# Reshaping a minibinder against a Bradyrhizobium deaminase

An arginine stood out on one helix of the target, a CMP/dCMP-type deaminase domain-containing protein from Bradyrhizobium. It offered a binder a charged tip, a long hydrocarbon stem and a backbone carbonyl. Nearby lay a strand and loops bearing several aspartates.

Target sequence: MDDASGRDEHFLRLSFAAARRSLTRGNHPFGCIVVDADGTVLIETENGYMPDHDATAHAERLAATQACRTLDREVLAKVTLYSSAEPCAMCAGAIYWAGIGRVVYGLSEHRLRGITGNHPENPTLDLPCREVFASGQRPTEVVGPLLEDEAEALHDGVWTK

The starting minibinder had 63 residues: VIINMSKNPEVRARMLRRFREVFRRGGRRDGPSADEVAFMREAAERMHASGVLSDEEYYAIYA

This is the structural model for those sequences.
Amino acid sequence: MDDASGRDEHFLRLSFAAARRSLTRGNHPFGCIVVDADGTVLIETENGYMPDHDATAHAERLAATQACRTLDREVLAKVTLYSSAEPCAMCAGAIYWAGIGRVVYGLSEHRLRGITGNHPENPTLDLPCREVFASGQRPTEVVGPLLEDEAEALHDGVWTK
Amino acid sequence: VIINMSKNPEVRARMLRRFREVFRRGGRRDGPSADEVAFMREAAERMHASGVLSDEEYYAIYA
């Protein structure tokens, strides 16, 4: 785990584990972690839609909120957020406002849309997170998609009735 | 949601200061909301119970 790619794959797989736990709690398989520069996982979140029916409780949005509560601006600029799926435009905005400096994601929104189609519980936006970040006054580094086949497997059987 | 503490001493100190400020200013008109205070208190209690925060660190954030 000494190179940047191997480190990113390691932590991204931890977000996949969080996504699997989300399923056991009755939510869709989305998970997110925030890791400091020294490799410590500081925050772990899952999709939080159920039981409160909070449609904005995406794993990434929740992680951005908690990062702002527990970390100051200088630390936030140096952490990496790892998400099992590409942040939607809402979550990209939350990550940007939090000042999180780096994002790594697994399953692209394009491939997720191919799985979910027009499923009423996941009406995907058609605005890539990179376009949201590029519109900002401060850069956000983005790596992804990564481990996309593994990330897609989290969704096996989830979006069928 | 799971919150953990950094192992980097400088980052850990900044995180502890954040907790102390939230608890010291909680309930003030210009301070953190009741929801933020409740969230941070629950996080600190869980980290203390699990050993992530030492007794010294835990009691210091309420000082």
């Amino acid at each position: 785990m000494d190179d940047a790619s191997g480190r990113d794959e390691h932590f991204l797989r931890l977000s996949f584990a969080a996504a699997r736990r989300s399923l056991t709690r009755g939510n869709h398989p989305f998970g997110c972690i925030v890791v400091d520069a020294d490799g410590t996982v500081l925050i772990e979140t899952e999709n939080g839609y159920m039981p409160d029916h909070d449609a904005t409780a995406h794993a990434e949005r929740l992680a951005a909120t908690q990062a702002c509560r527990t970390l100051d601006r200088e630390v936030l600029a140096k952490v990496t957020l790892y998400s099992s799926a590409e942040p939607c435009a809402m979550c990209a905005g939350a990550i940007y406002w939090a000042g999180i400096g780096r994002v790594v994601y697994g399953l692209s929104e394009h491939r997720l849309r191919g799985i979910t189609g027009n499923h009423p519980e996941n009406p995907t936006l058609d605005l890539p997170c990179r376009e949201v970040f590029a519109s900002g006054q401060r850069p956000t580094e983005v790596v992804g998609p990564l481990l996309e086949d593994e990330a897609e497997a989290l969704h096996d059987g989830v979006w069928t009735k | 949601v799971i919150i953990n503490m950094s192992k980097n001493p400088e980052v850990r100190a900044r995180m502890l200061r954040r907790f102390r400020e939230v608890f010291r200013r909680g309930g003030r008109r210009d301070g953190p909301s009741a929801d933020e205070v409740a969230f941070m208190r629950e996080a600190a209690e869980r980290m203390h119970a699990s050993g992530v925060l030492s007794d010294e660190e835990y009691y210091a954030i309420y000082a």

All structures and binding outcomes here came from computation rather than measurement.

At the start, the binder's N-terminal loop ran along the target strand from Leu42 to Thr45. Its first helix covered the target's Leu71, Asp72 and Val75, while its second lay against that arginine, Arg69. Each round made one or two substitutions in the parent sequence, meaning the best design up to that point.

1. R14Q/R29P raised predicted affinity. In the binder's first helix, Arg14 had formed salt bridges with the target's Asp72 and Glu74. Gln14 instead hydrogen-bonded to the target backbone at Thr70 and Asp72 and rested against Leu71, while binder Arg18 took up a salt bridge to Asp72. Loop position 29 had no lasting target contact in either form, so the glutamine seemed the likelier contributor, though it was not tested alone. Both substitutions entered the parent sequence.

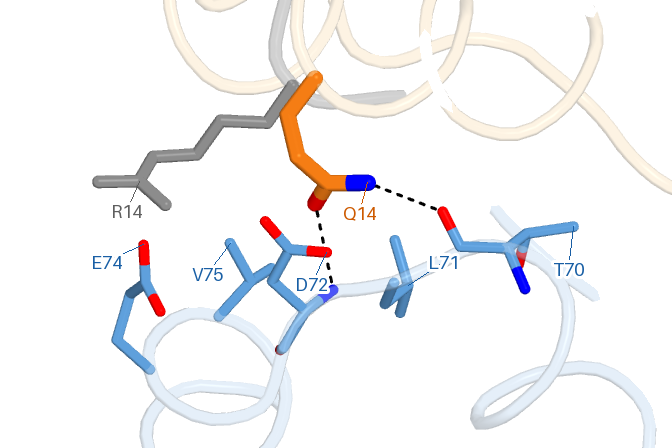
R14Q, with the old side chain in gray, the new one in orange, and target residues including Thr70, Leu71, Asp72 and Glu74 in blue. Throughout, dashed lines are the polar contacts of just the one model drawn; only those that persist from model to model count as bonds in the text.

2. K7Y was predicted to weaken binding greatly. Lys7, in the binder's N-terminal loop, had only grazed the target's Asp36 and Thr40, yet the tyrosine variant could not be placed reliably. A positive charge may have suited this acidic neighborhood, but such light contacts did not explain so large a loss. Lys7 stayed.

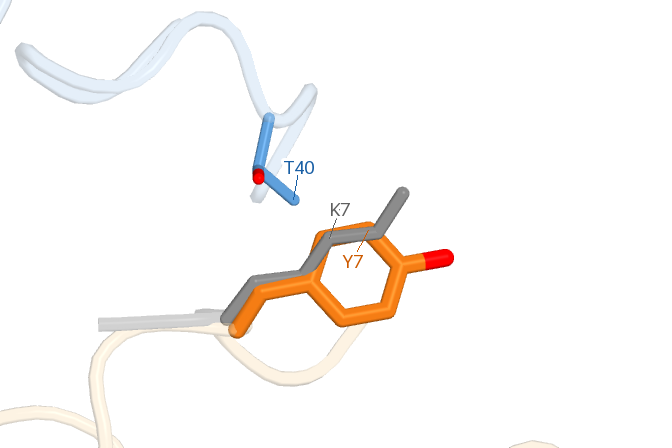
K7Y beside the target's Thr40.

3. With I2K/Q14H, the modelled interface deteriorated. Binder Lys2 kept the loop's backbone hydrogen bond to target Glu44 but brought a positive charge near target Arg21. His14 lost the glutamine's bond to the backbone of target Thr70, and binder Arg18 lost its salt bridge. Either charge repulsion or the thinner polar network could have been responsible, and neither substitution was kept.

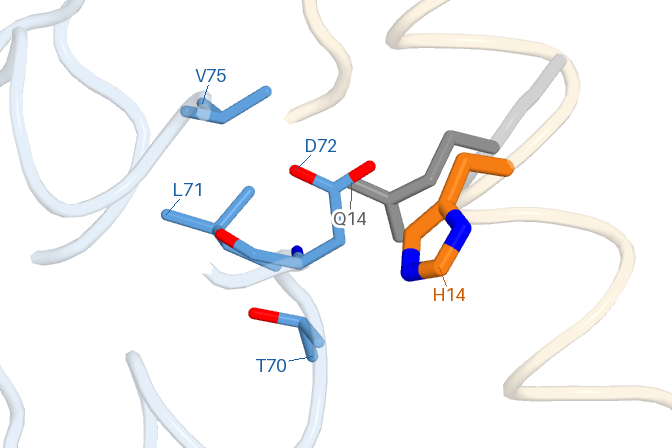
Q14H with the target's Thr70, Leu71, Asp72 and Val75.

4. N4L/N8D, both in the N-terminal loop, sent predicted affinity sharply down. Leu4 preserved the backbone pairing with target Leu42 but could not reproduce the asparagine's hydrogen bond to the backbone of Val41. Binder Asn8 had hydrogen-bonded to target Asp38, whereas Asp8 set one negative charge beside another. Both changes plausibly cost something, and the pair was discarded.

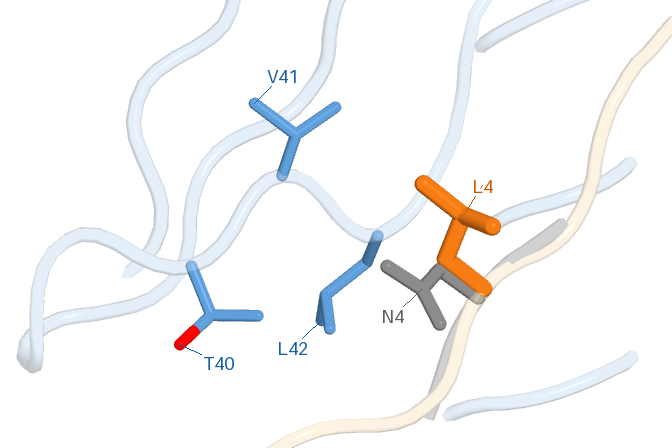
N4L alongside target residues Thr40, Val41 and Leu42.

5. Predicted affinity fell with N4I. The binder backbone still paired with target Leu42, but the side chain lost both its packing there and its hydrogen bond to target Val41. Isoleucine apparently offered nothing in exchange, so the parent sequence kept Asn4.

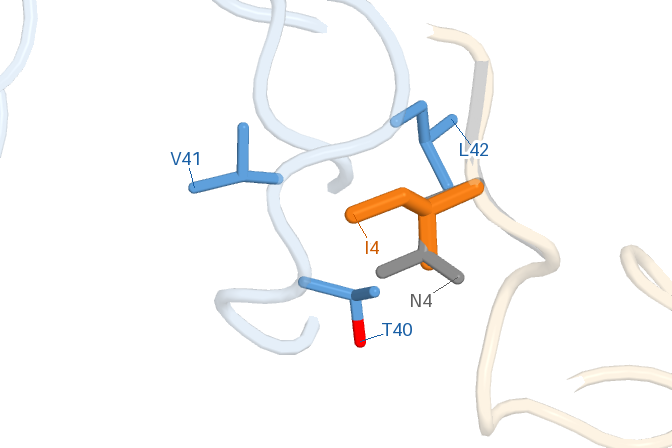
N4I near Thr40, Val41 and Leu42 of the target.

6. M15H made the modelled interface deteriorate severely. Met15, on the first helix, had rested against target Leu71, and with histidine no dependable binding arrangement emerged. A rigid, polar ring was probably a poor match for this leucine-lined patch, and it was not adopted.

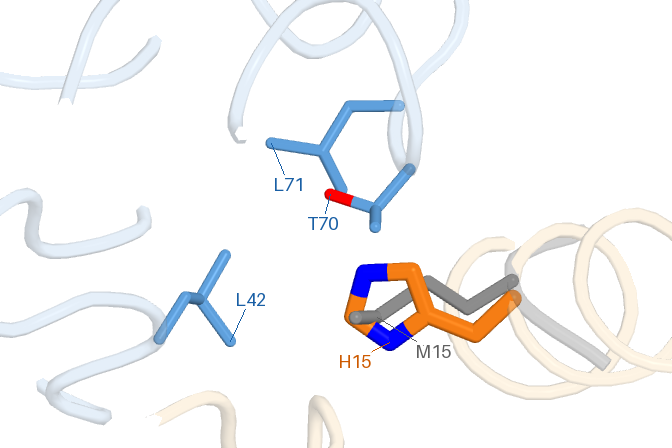
M15H and the target's Leu42, Thr70 and Leu71.

7. M15W was predicted to weaken binding. Trp15 touched both Leu42 and Leu71 of the target, but the binder's N-terminus shifted, with Val1 replacing Ile2 as the backbone partner of target Glu44. The smaller loss than with histidine suggested that hydrophobic character helped here, although the bulky ring may have fitted less easily than flexible methionine. Met15 remained.

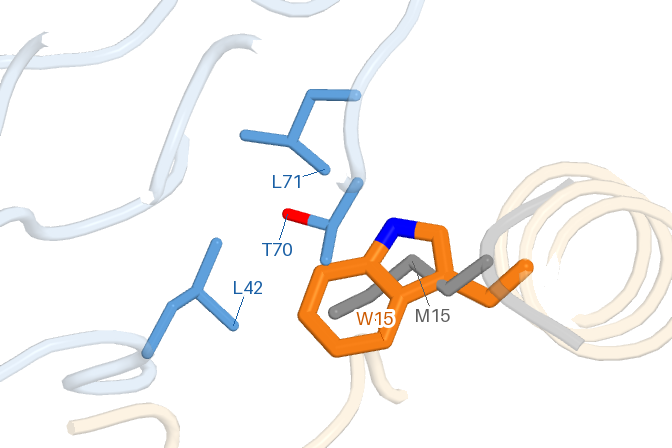
M15W with target residues Leu42, Thr70 and Leu71.

8. N4F/F39L left predicted affinity about level. Phe4 traded the asparagine's hydrogen bond for packing against target Val41 and stayed in contact with Leu42. On the second helix, Leu39 only brushed target Gln66, where Phe39 had packed, and binder Glu36 gained a salt bridge to target Arg69. Gains and losses may have cancelled, and the parent sequence was unchanged.

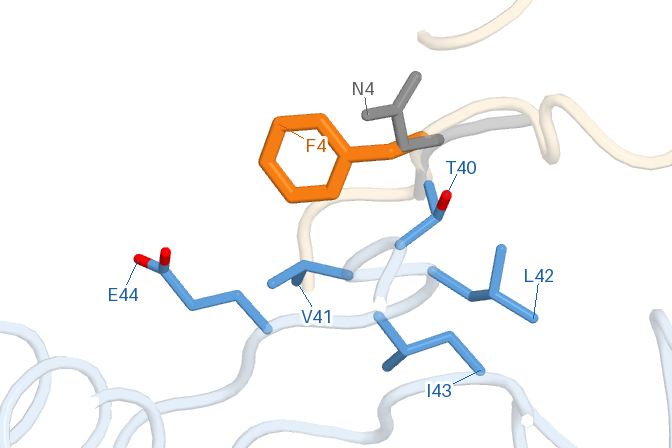
N4F beside the target segment from Thr40 to Glu44.

9. M40F sent predicted affinity sharply up. Met40, on the second helix, had touched the target's Arg69 and Thr70. Phe40 lay against Arg69 alone, and binder Arg18 now packed there too, although Ile2 and Asn4 lost some packing along the target strand. A flat ring can offer arginine a broad surface while giving up less flexibility than methionine, which may explain the gain. Phe40 joined the parent sequence.

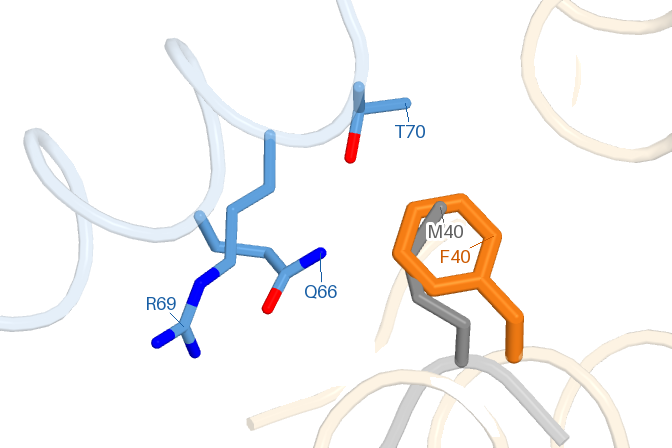
M40F with the target's Gln66, Arg69 and Thr70.

10. After E36Q/F40I, predicted binding was essentially unchanged. Ile40 gave up the ring's contact with target Arg69 and only skimmed Gln66 and Thr70. One helical turn away, binder Gln36 kept its packing against Arg69 and added hydrogen bonds to it and to Gln66. These bonds may have compensated for the missing ring, but the pair was not carried forward.

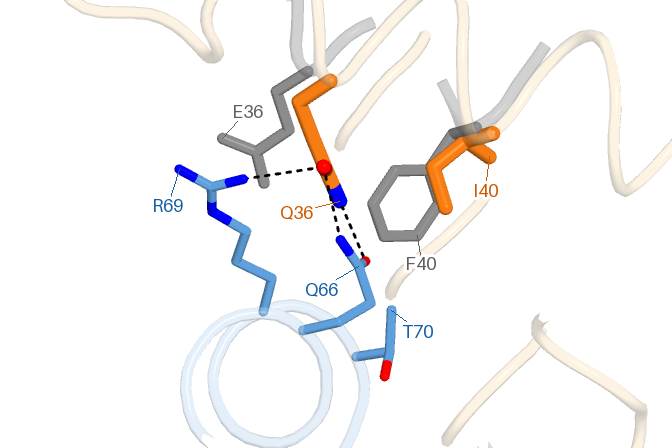
E36Q/F40I near target residues Gln66, Arg69 and Thr70.

11. S6Y/E36Q caused a steep fall in predicted affinity. Ser6, in the binder's loop, had hydrogen-bonded to target Asp36, and Glu36 had leaned on target Arg69. The variant had no convincing bound position and was dropped. Because glutamine had been tolerated in round 10, suspicion fell on replacing a small serine with a large tyrosine, though that substitution was not isolated.

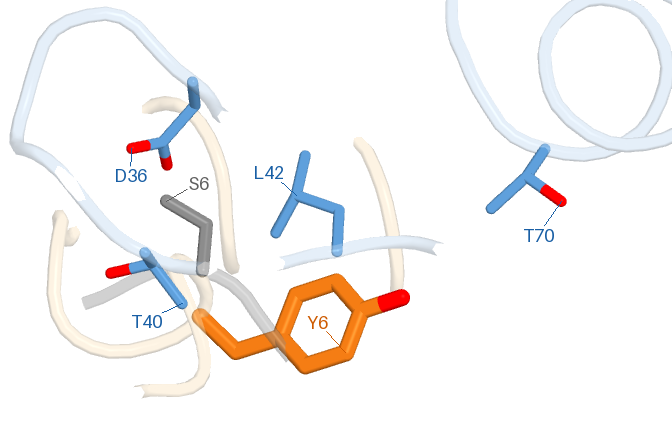
S6Y laid onto the earlier design's pose, with the target's Asp36, Thr40, Leu42 and Thr70.

12. V1L was predicted to weaken binding substantially. At the binder's tip, valine had contacted the target's Thr45 and Gln66. Leucine retained only Gln66, which binder Ile3 no longer reached. The compact valine may have fitted better, but packing was also gained elsewhere, leaving the size of the loss unexplained. Val1 was retained.

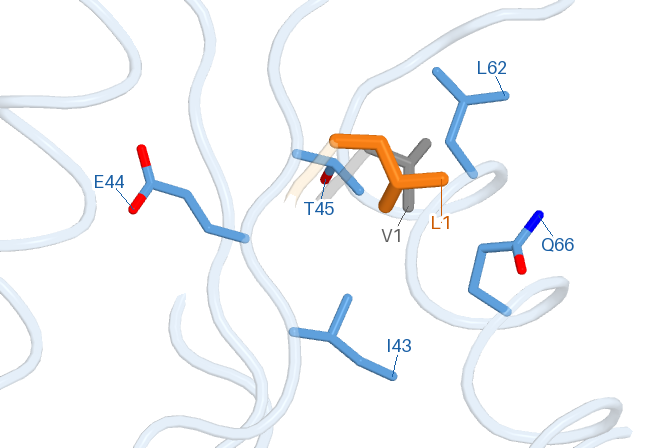
V1L among target residues including Glu44, Thr45, Leu62 and Gln66.

13. With I3L/M5S, the modelled interface deteriorated drastically. In the parent's loop, Ile3 had packed against target Gln66, while Met5 lightly touched target Thr40 and Leu42. The variant could not be positioned with confidence and was set aside. Altered branching or lost hydrophobic surface might have unsettled the loop, but the two effects could not be separated.

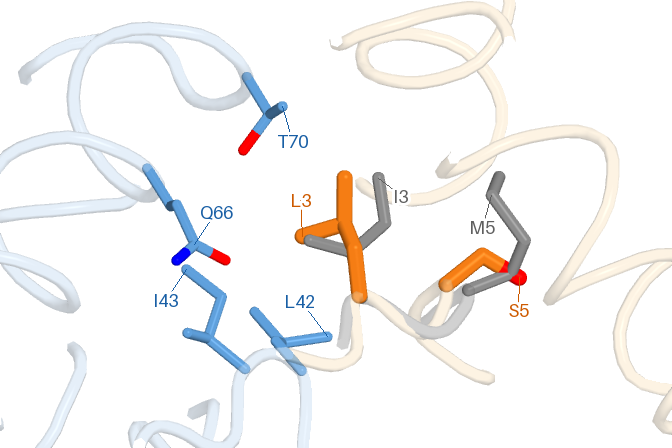
I3L/M5S with the target's Leu42, Ile43, Gln66 and Thr70.

14. E36T lowered predicted affinity. On the second helix, Thr36 made a hydrogen bond to target Arg69 in place of the glutamate's packing, and binder Arg18 also stopped packing against that arginine. In this setting, the new bond and some added loop contacts apparently did not repay the loss of a longer, negatively charged side chain. The parent sequence stood.

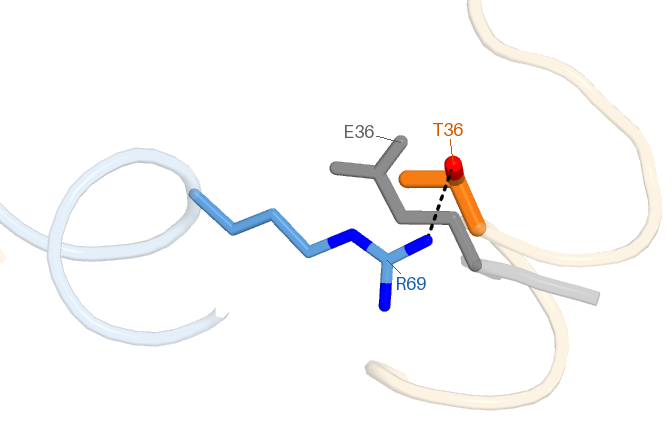
E36T next to the target's Arg69.

15. Predicted binding weakened with I3V. The shorter loop side chain lost its hold on target Gln66 and made only glancing contact with Leu42 and Thr70. Binder Arg18 also lost packing against the target helix. Although neighboring loop residues gained contacts, position 3 seemed to benefit from the reach of isoleucine, which was kept.

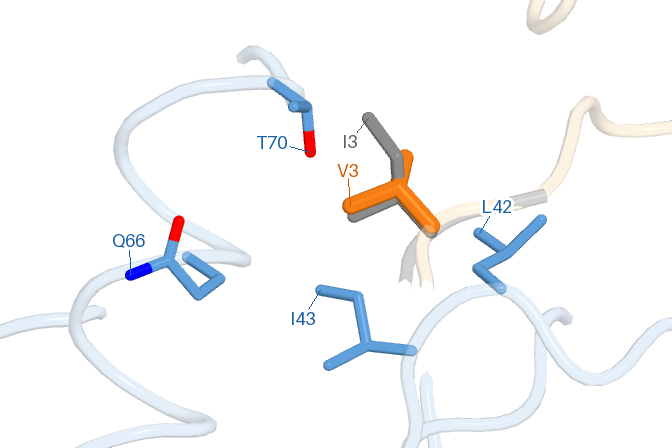
I3V near target residues Leu42, Ile43, Gln66 and Thr70.

16. V11T/E36T improved the modelled interface. On the first helix, Thr11 sat against target Val75 as valine had, while Thr36 scarcely reached target Arg69. The binder's N-terminus shifted, so that the Val1 backbone bonded to target Glu44 and Gln66 and Ile2 met target Thr70. Since E36T alone had hurt the same parent, the comparison pointed to V11T, at least in this pairing, though its unchanged contact did not explain why. Both substitutions entered the parent sequence.

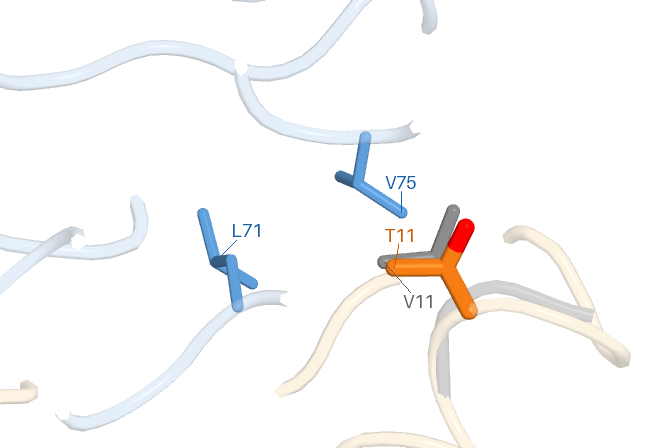
V11T beside the target's Leu71 and Val75.

17. V1L/T36Y brought a large drop in predicted affinity. Leu1 preserved the backbone hydrogen bonds to target Glu44 and Gln66, and Tyr36 restored packing against target Arg69, so the contacts gave no clear cause. Round 12 made leucine a reasonable suspect without clearing tyrosine. Neither was adopted.

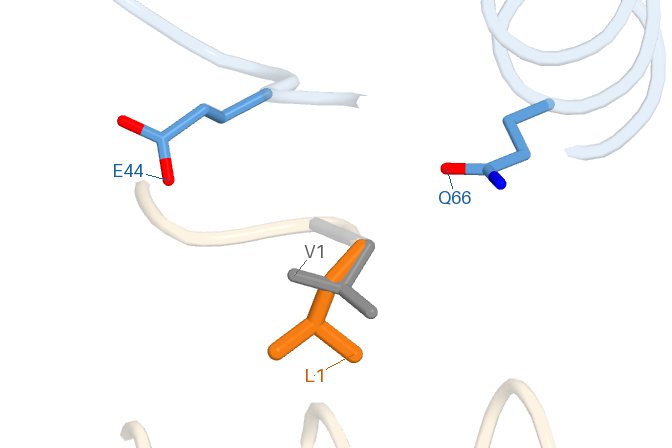
V1L with Glu44 and Gln66 of the target.

18. V1M/M5F was predicted to weaken binding greatly. Met1 lay against the target's Thr45, Leu62 and Gln66 but lost the backbone bonds made by valine. Pairing with the target strand slipped from binder positions 1 and 3 back to 2 and 4. Phe5, like Met5, made only faint contact with target Thr40 and Leu42. The longer first residue may have displaced the loop, though Phe5 could have contributed, and both were rejected.

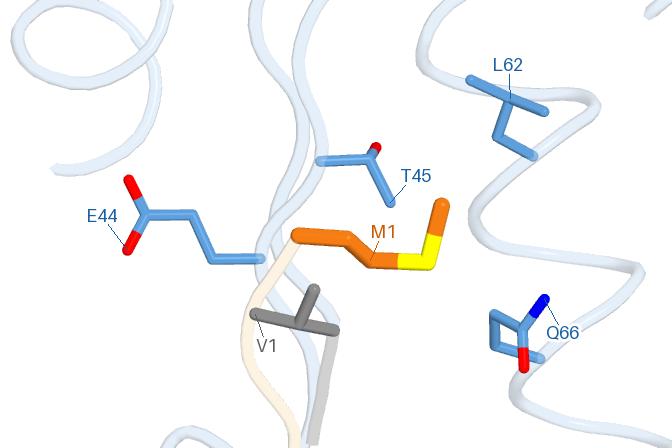
V1M among the target's Glu44, Thr45, Leu62 and Gln66.

The best design was the one from round 16, carrying V11T/R14Q/R29P/E36T/M40F. Its predicted affinity was far above that of the starting binder, and its interface was modelled with confidence.

Final sequence: VIINMSKNPETRAQMLRRFREVFRRGGRPDGPSADTVAFFREAAERMHASGVLSDEEYYAIYA

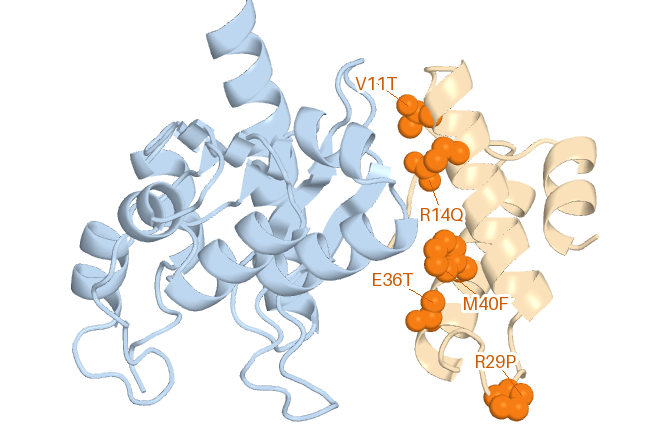
The whole final complex, with the target in pale blue, the binder in pale orange and the side chains that differ from the start as orange spheres.

Along the target strand, the predictions favored an extended binder loop, with the backbones of Val1 and Ile3 pairing with target Glu44 and Leu42. Compact valine was preferred at position 1 and isoleucine at position 3. Further along, small, polar Ser6 supplied a hydrogen bond to target Asp36. Asn4 outperformed isoleucine, although phenylalanine was tolerated in one pairing.

On the binder's first helix, they favored Gln14 and Arg18 for bonding to the target backbone between Cys68 and Asp72, with Arg18 also forming a salt bridge to Asp72. Flexible, hydrophobic Met15 covered target Leu42 and Leu71, and Thr11 sat against target Val75. On the second helix, the rings of Phe39 and Phe40 lay against target Arg69, though Ile40 paired with Gln36 did about as well in round 10. Thr36 was favored only together with Thr11.

The predictions argued against longer side chains at binder position 1, a shorter one at 3, tyrosine at 7, and histidine or tryptophan at 15. With less certainty, because the substitutions came in pairs, they also disfavored a bulky ring at 6 and like charges placed beside the target's Arg21 or Asp38.